Student: The target is a Bacillus protein with an ArsR-type helix-turn-helix domain. Its sequence is: MKNAFYTNPKELERVAEVVRALAHPVRLQIVRQIIKNNSLNVSELQRYLAIPQPTVSQYLGKLKLHKVVACERKGLEVFYRVDDEKVKQTLKILIG

The starting binder is an antibody Fv: VH: QVQLVQSGAEVKKPGASVKVSCKGSGYTFTKHLMHWVRQAPGQRLEWIGEITPRFGDTKYNQKFKGRVTLTVDISASTAYMELSSLRSEDTAVYYCARYNIGYPALDIWGQGTLVTVSS VL: DVVMTQSPLSLPVTPGEPASISCRSSQSLLTNGLYNDLNWYLQKPGQSPQLLIYGVSNRFSGVPDRFSGSGSGTDFTLKISRVEAEDVGVYYCMQDLPLPWTFGQGTKVEIK

Where on the target does it sit?

Tutor: On a mostly helical surface. The heavy chain covers the region around target R47, Y48 and A50 and reaches R32, while the light chain meets target I35, K36, K88 and K92. Numbering is sequential along each chain, with no antibody scheme. All structures and binding outcomes here are computed, not measured.

Student: Would you expect light-chain Y35W to destabilise the complex?

Tutor: Yes, it is likely to be greatly destabilised. Light-chain Y35, in CDR-L1, lies against target R32, I35, K36, K92 and G96, and hydrogen-bonds to the G96 backbone. Tryptophan is bulkier and lacks the hydroxyl, so it may not fit, but the mutant has no reliable model to confirm that.

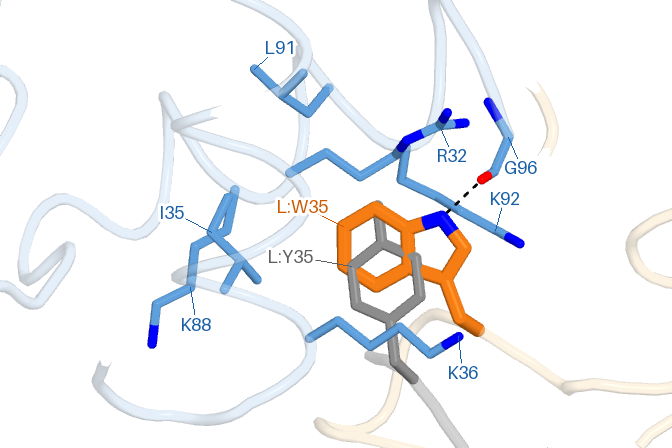
Light-chain Y35W near target R32, I35, K36, K92 and G96, with the old side chain gray, the new one orange and target residues blue. Only one of the repeated predictions is pictured each time, with dashes for its possible hydrogen bonds; the description keeps to bonds found in a majority of the models.

Student: Does the heavy-chain T52Y mutant bind less or more avidly than the current lead?

Tutor: Less avidly, by prediction. The small CDR-H2 threonine nestles against target R47 and A50. A rigid aromatic ring may crowd that spot, though its placement is uncertain.

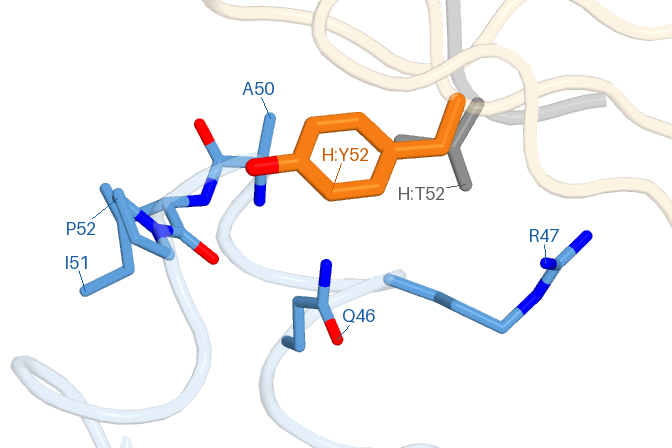
Heavy-chain T52Y beside target Q46, R47 and A50.

Student: Say whether heavy-chain E50W hurts or helps binding.

Tutor: It hurts predicted binding badly. Heavy-chain E50, in CDR-H2, forms a salt bridge with target R47. No dependable structure emerges for the mutant, but tryptophan removes the negative charge and adds bulk, and either could be costly.

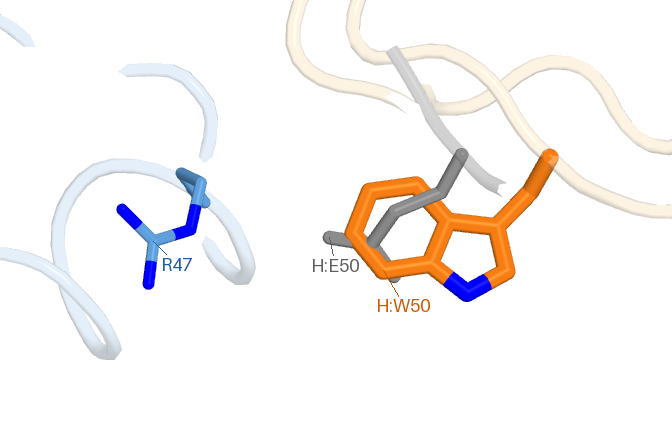
Heavy-chain E50W beside target R47.

Student: Does heavy-chain Y99I leave binding unchanged?

Tutor: No, computed binding falls sharply. This CDR-H3 tyrosine rests against target Y48. A shorter, branched isoleucine probably cannot replace the ring contact, although the mutant's geometry is unresolved.

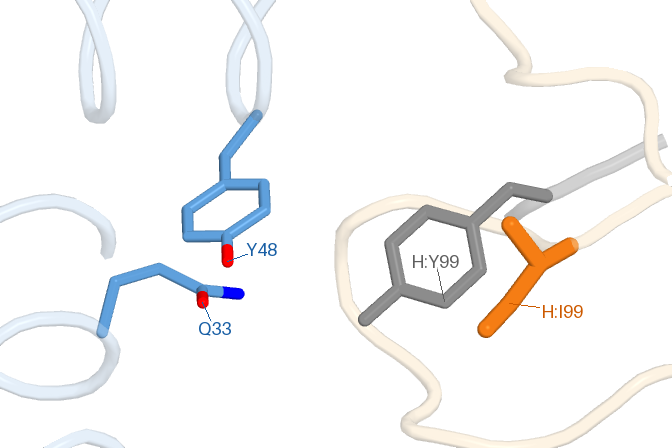
Heavy-chain Y99I with target Q33 and Y48.

Student: What would you expect from light-chain D37N?

Tutor: Expect stronger binding, probably, and this mutant becomes the current lead. The CDR-L1 aspartate forms a salt bridge with target K36. Asparagine instead lies against that lysine and hydrogen-bonds to both its side chain and its backbone, while light-chain D96 in CDR-L3 takes over the salt bridge. The neutral amide thus seems to add hydrogen bonds without leaving the charge unpaired.

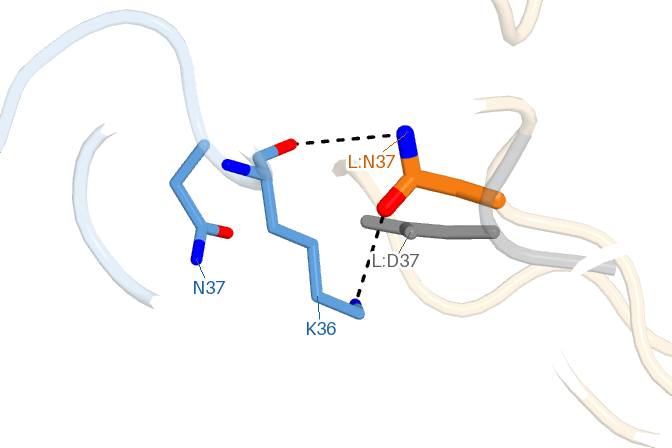
Light-chain D37N with target K36 and N37.

Student: Up, down or flat: how do heavy-chain P104G and light-chain L34V together affect binding?

Tutor: Flat, as modelled, so neither is kept. In CDR-H3, glycine gives up most of proline's contact with target K36. In CDR-L1, valine touches target K88 and K92, where the current lead's leucine touches only K88. Heavy-chain I101 gains contact with target Q29 but loses its hydrogen bond to R32, and heavy-chain T52 and Y99 lose some packing. Gains and losses may cancel.

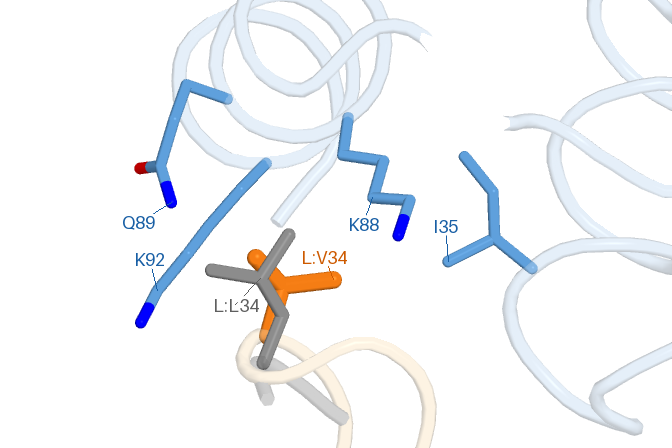
Light-chain L34V with target I35, K88, Q89 and K92.

Student: Would you expect heavy-chain K31L with light-chain Y35E to destabilise the complex?

Tutor: Yes, severely, according to the prediction. Heavy-chain K31, in CDR-H1, only grazes target A50, whereas light-chain Y35 now leans on target K36. Losing the ring is the likelier cause, even though glutamate could pair with lysine. With two edits and no trustworthy structure, that remains an inference.

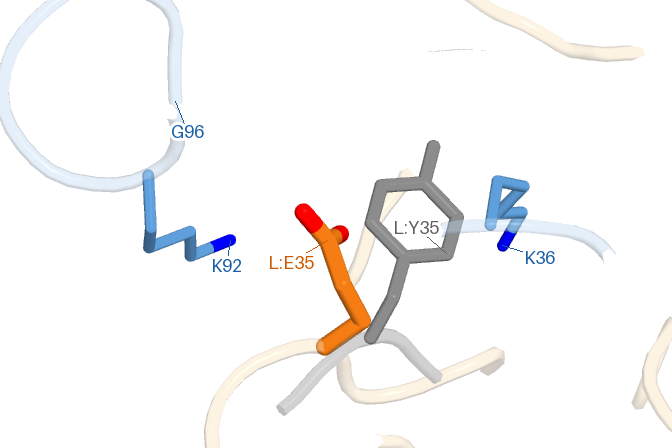
Light-chain Y35E with target K36, K92 and G96.

Student: Does the light-chain N32D mutant bind less or more avidly?

Tutor: Far less avidly, the prediction says. This CDR-L1 asparagine hydrogen-bonds to target K88 and the I35 backbone, and its own backbone bonds to target N38. Aspartate has nearly the same shape, but its side chain cannot donate a hydrogen bond to a backbone carbonyl. That may outweigh any attraction to the lysine, though the mutant cannot be placed with confidence.

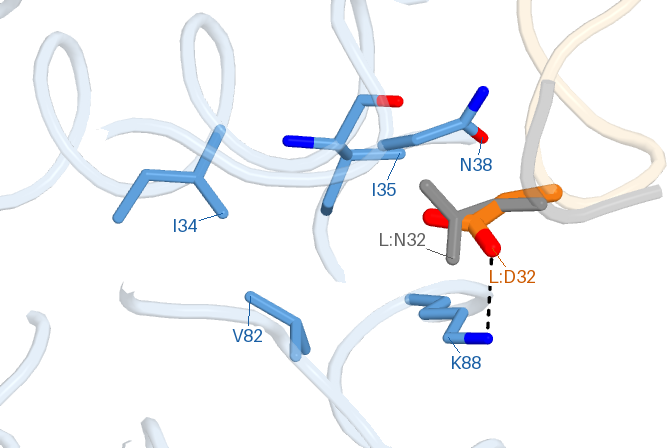
Light-chain N32D among target I35, N38 and K88.

Student: Does light-chain T31S hurt or help?

Tutor: Neither, by prediction, so threonine stays. In CDR-L1, it hydrogen-bonds to the backbones of target I35 and K36 and touches K36 and N38. Serine keeps only the K36 contacts. Gains elsewhere, such as light-chain L97 meeting target N37, may compensate.

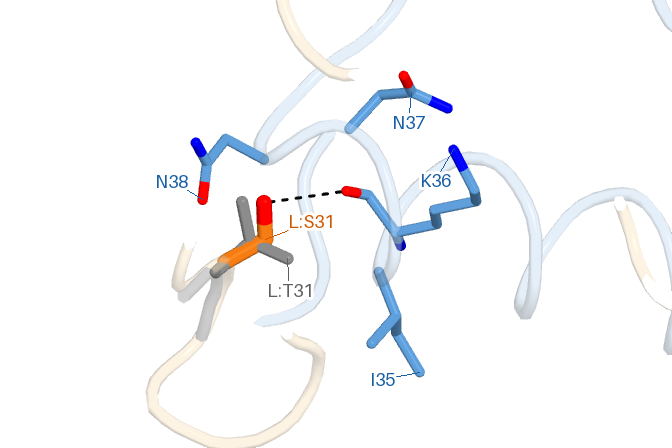
Light-chain T31S with target I35, K36, N37 and N38.

Student: Does heavy-chain G102T with light-chain L34V leave binding unchanged?

Tutor: No, predicted binding goes up, and both edits join the current lead. Threonine keeps glycine's backbone hydrogen bond to target R32, and valine again adds target K92 to the K88 contact. Heavy-chain Y103 gains a backbone bond to target R32, while heavy-chain I101 and T52 pick up target Q29 and R47 respectively. Threonine may steady CDR-H3, but neither edit appears alone, so the credit belongs to the pair.

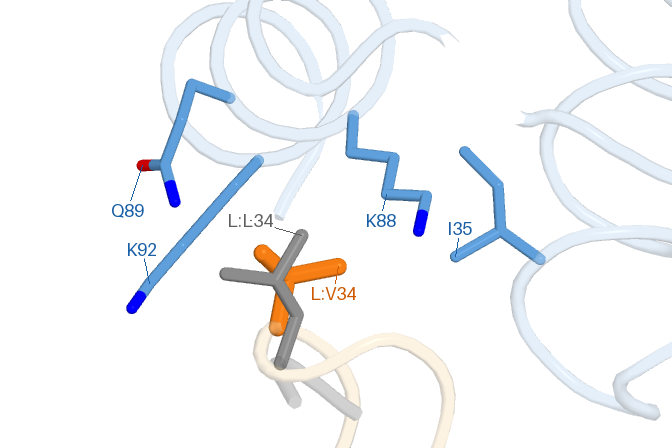
Light-chain L34V beside target K88, Q89 and K92.

Student: What would you expect if light-chain N37D were applied now?

Tutor: Expect much weaker binding. Aspartate regains its salt bridge with target K36 but gives up asparagine's hydrogen bonds and packing. Backbone bonds from light-chain D96 to target K36 and from heavy-chain Y103 to target R32 also disappear. The amide apparently suits this position better than a charge does.

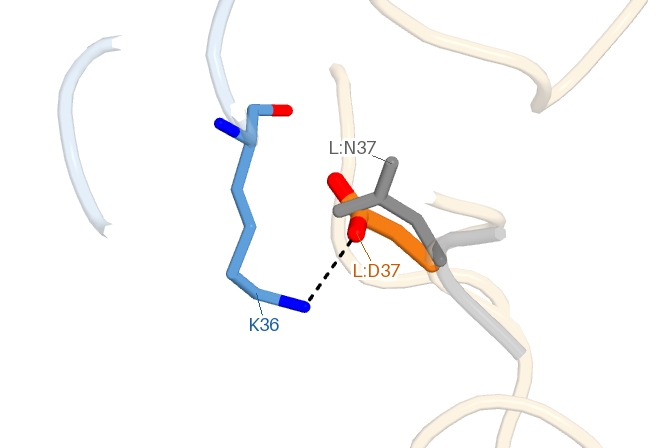
Light-chain N37D beside target K36.

Student: Up, down or flat for heavy-chain T52Q?

Tutor: Up, as computed, making this the current lead. Threonine merely touches target R47 at this stage. Glutamine contacts both R47 and A50 and hydrogen-bonds to the R47 backbone, and heavy-chain I101 also gains target L49. A slender, flexible amide can plausibly reach that backbone where threonine is too short and tyrosine too bulky.

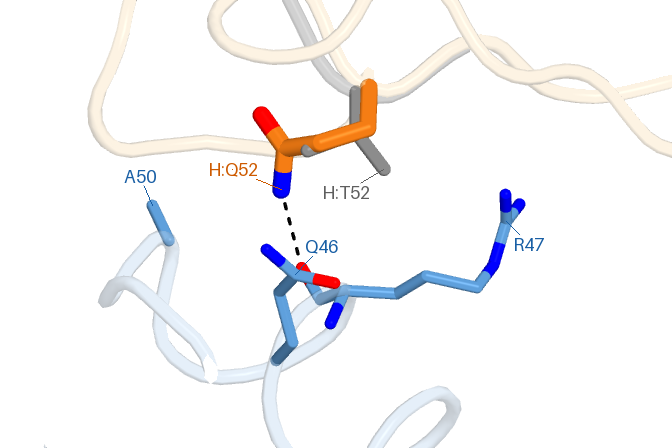
Heavy-chain T52Q with target Q46, R47 and A50.

Student: Would heavy-chain K31R destabilise the complex?

Tutor: No, stability likely stays about the same, and lysine is retained. Both side chains are positive and only brush target A50, so little changes at this edge of the interface.

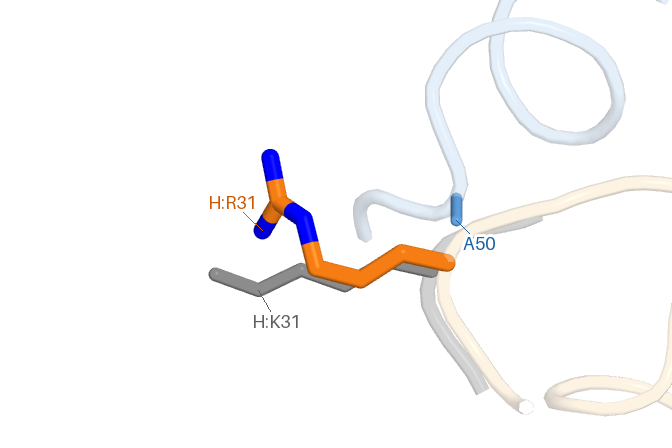
Heavy-chain K31R near target A50.

Student: Does the mutant with heavy-chain Q52T and D57Q bind less or more avidly than the current lead?

Tutor: Less avidly, in the model. Threonine keeps contact with target A50 but loses glutamine's hold on R47. Nearby in CDR-H2, D57Q trades a salt bridge with target R47 for a hydrogen bond to Q46. Both edits loosen the grip on one arginine. The earlier comparison favors glutamine at heavy-chain 52, but the separate effect of D57Q is unknown.

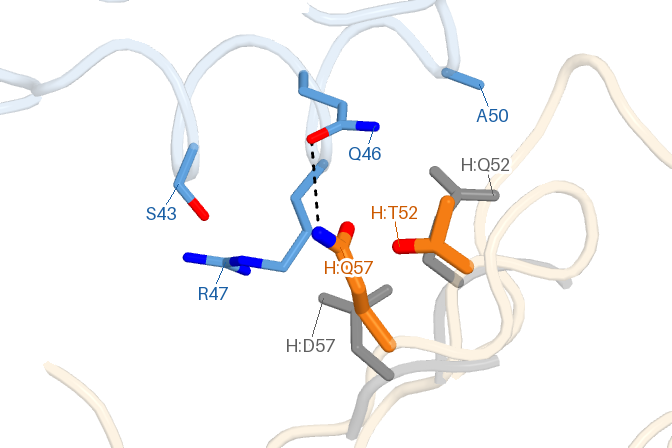
Heavy-chain Q52T and D57Q with target S43, Q46, R47 and A50.

Student: Say whether light-chain T31S hurts or helps on the current lead.

Tutor: Again neither, by prediction, and it is not kept. Serine holds on to target K36 while dropping the I35 hydrogen bond and the N38 contact. Nothing is gained elsewhere this time, which suggests those two contacts contribute little.

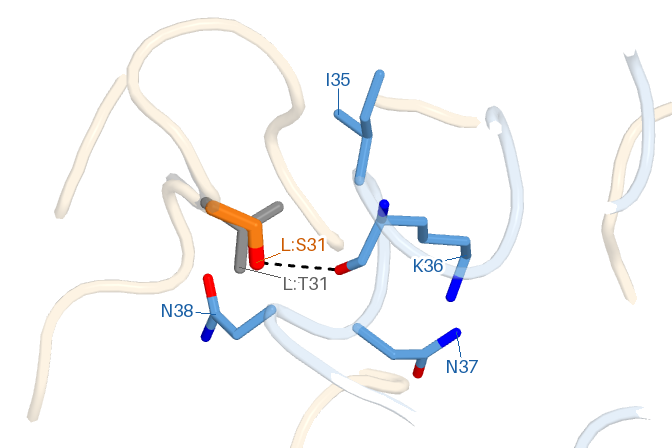
Light-chain T31S beside target I35, K36 and N38.

Student: Does heavy-chain Y99R leave binding unchanged?

Tutor: No, expected binding goes down. Tyrosine now hydrogen-bonds to target Q33 as well as resting on Y48. Arginine loses both contacts and brings a positive charge close to target K36, while heavy-chain I101 and Y103 lose their backbone bonds to target R32. Repulsion may contribute, but isoleucine's result suggests that losing tyrosine is costly in itself.

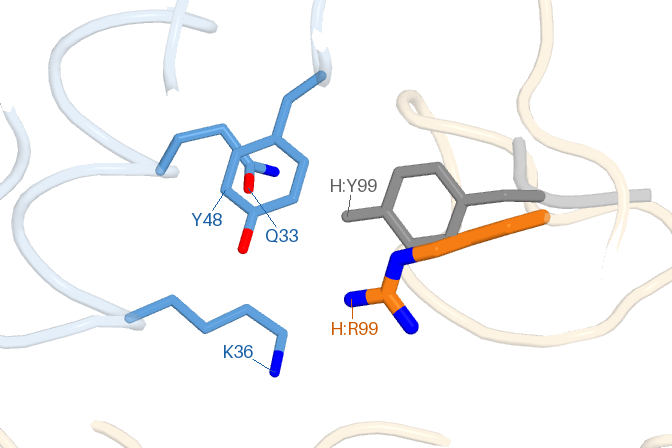
Heavy-chain Y99R with target Q33, K36 and Y48.

Student: Which design ranks highest overall?

Tutor: The one carrying heavy-chain T52Q and G102T with light-chain L34V and D37N. It is predicted to bind far better than the start, and its interface is modelled with confidence.

Its sequence is: VH: QVQLVQSGAEVKKPGASVKVSCKGSGYTFTKHLMHWVRQAPGQRLEWIGEIQPRFGDTKYNQKFKGRVTLTVDISASTAYMELSSLRSEDTAVYYCARYNITYPALDIWGQGTLVTVSS VL: DVVMTQSPLSLPVTPGEPASISCRSSQSLLTNGVYNNLNWYLQKPGQSPQLLIYGVSNRFSGVPDRFSGSGSGTDFTLKISRVEAEDVGVYYCMQDLPLPWTFGQGTKVEIK

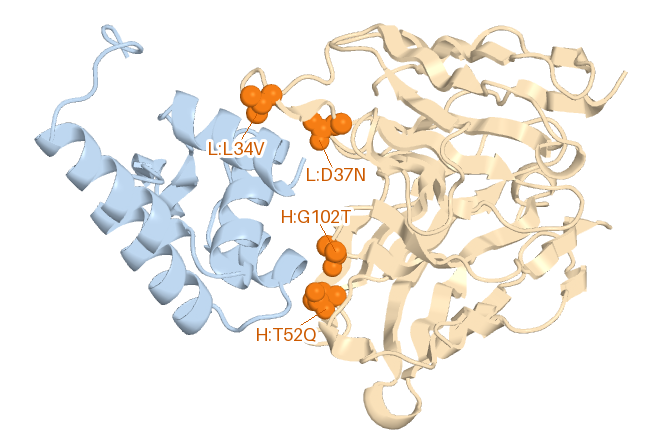
The whole final complex, with the target pale blue, the binder pale orange and side chains that differ from the start as orange spheres.

Student: So what does this target want from a binder?

Tutor: The predictions favor neutral amides that reach the target's backbone: asparagine at light-chain 32 and 37 for target I35 and K36, and glutamine at heavy-chain 52 for target R47. They favor keeping the acids that pair with its charges, with heavy-chain E50 and probably D57 at target R47, and light-chain D96 at target K36. They also favor tyrosine at light-chain 35 and heavy-chain 99, and a CDR-H3 backbone that hydrogen-bonds to target R32.

Conservative edits at position 31 of either antibody chain look tolerable. The predictions argue against large aromatics at heavy-chain 50 and 52, arginine at heavy-chain 99, and acids at light-chain 32, 37 and probably 35. A nearby target lysine is not reason enough to add a negative charge, especially when it replaces a hydrogen-bond donor.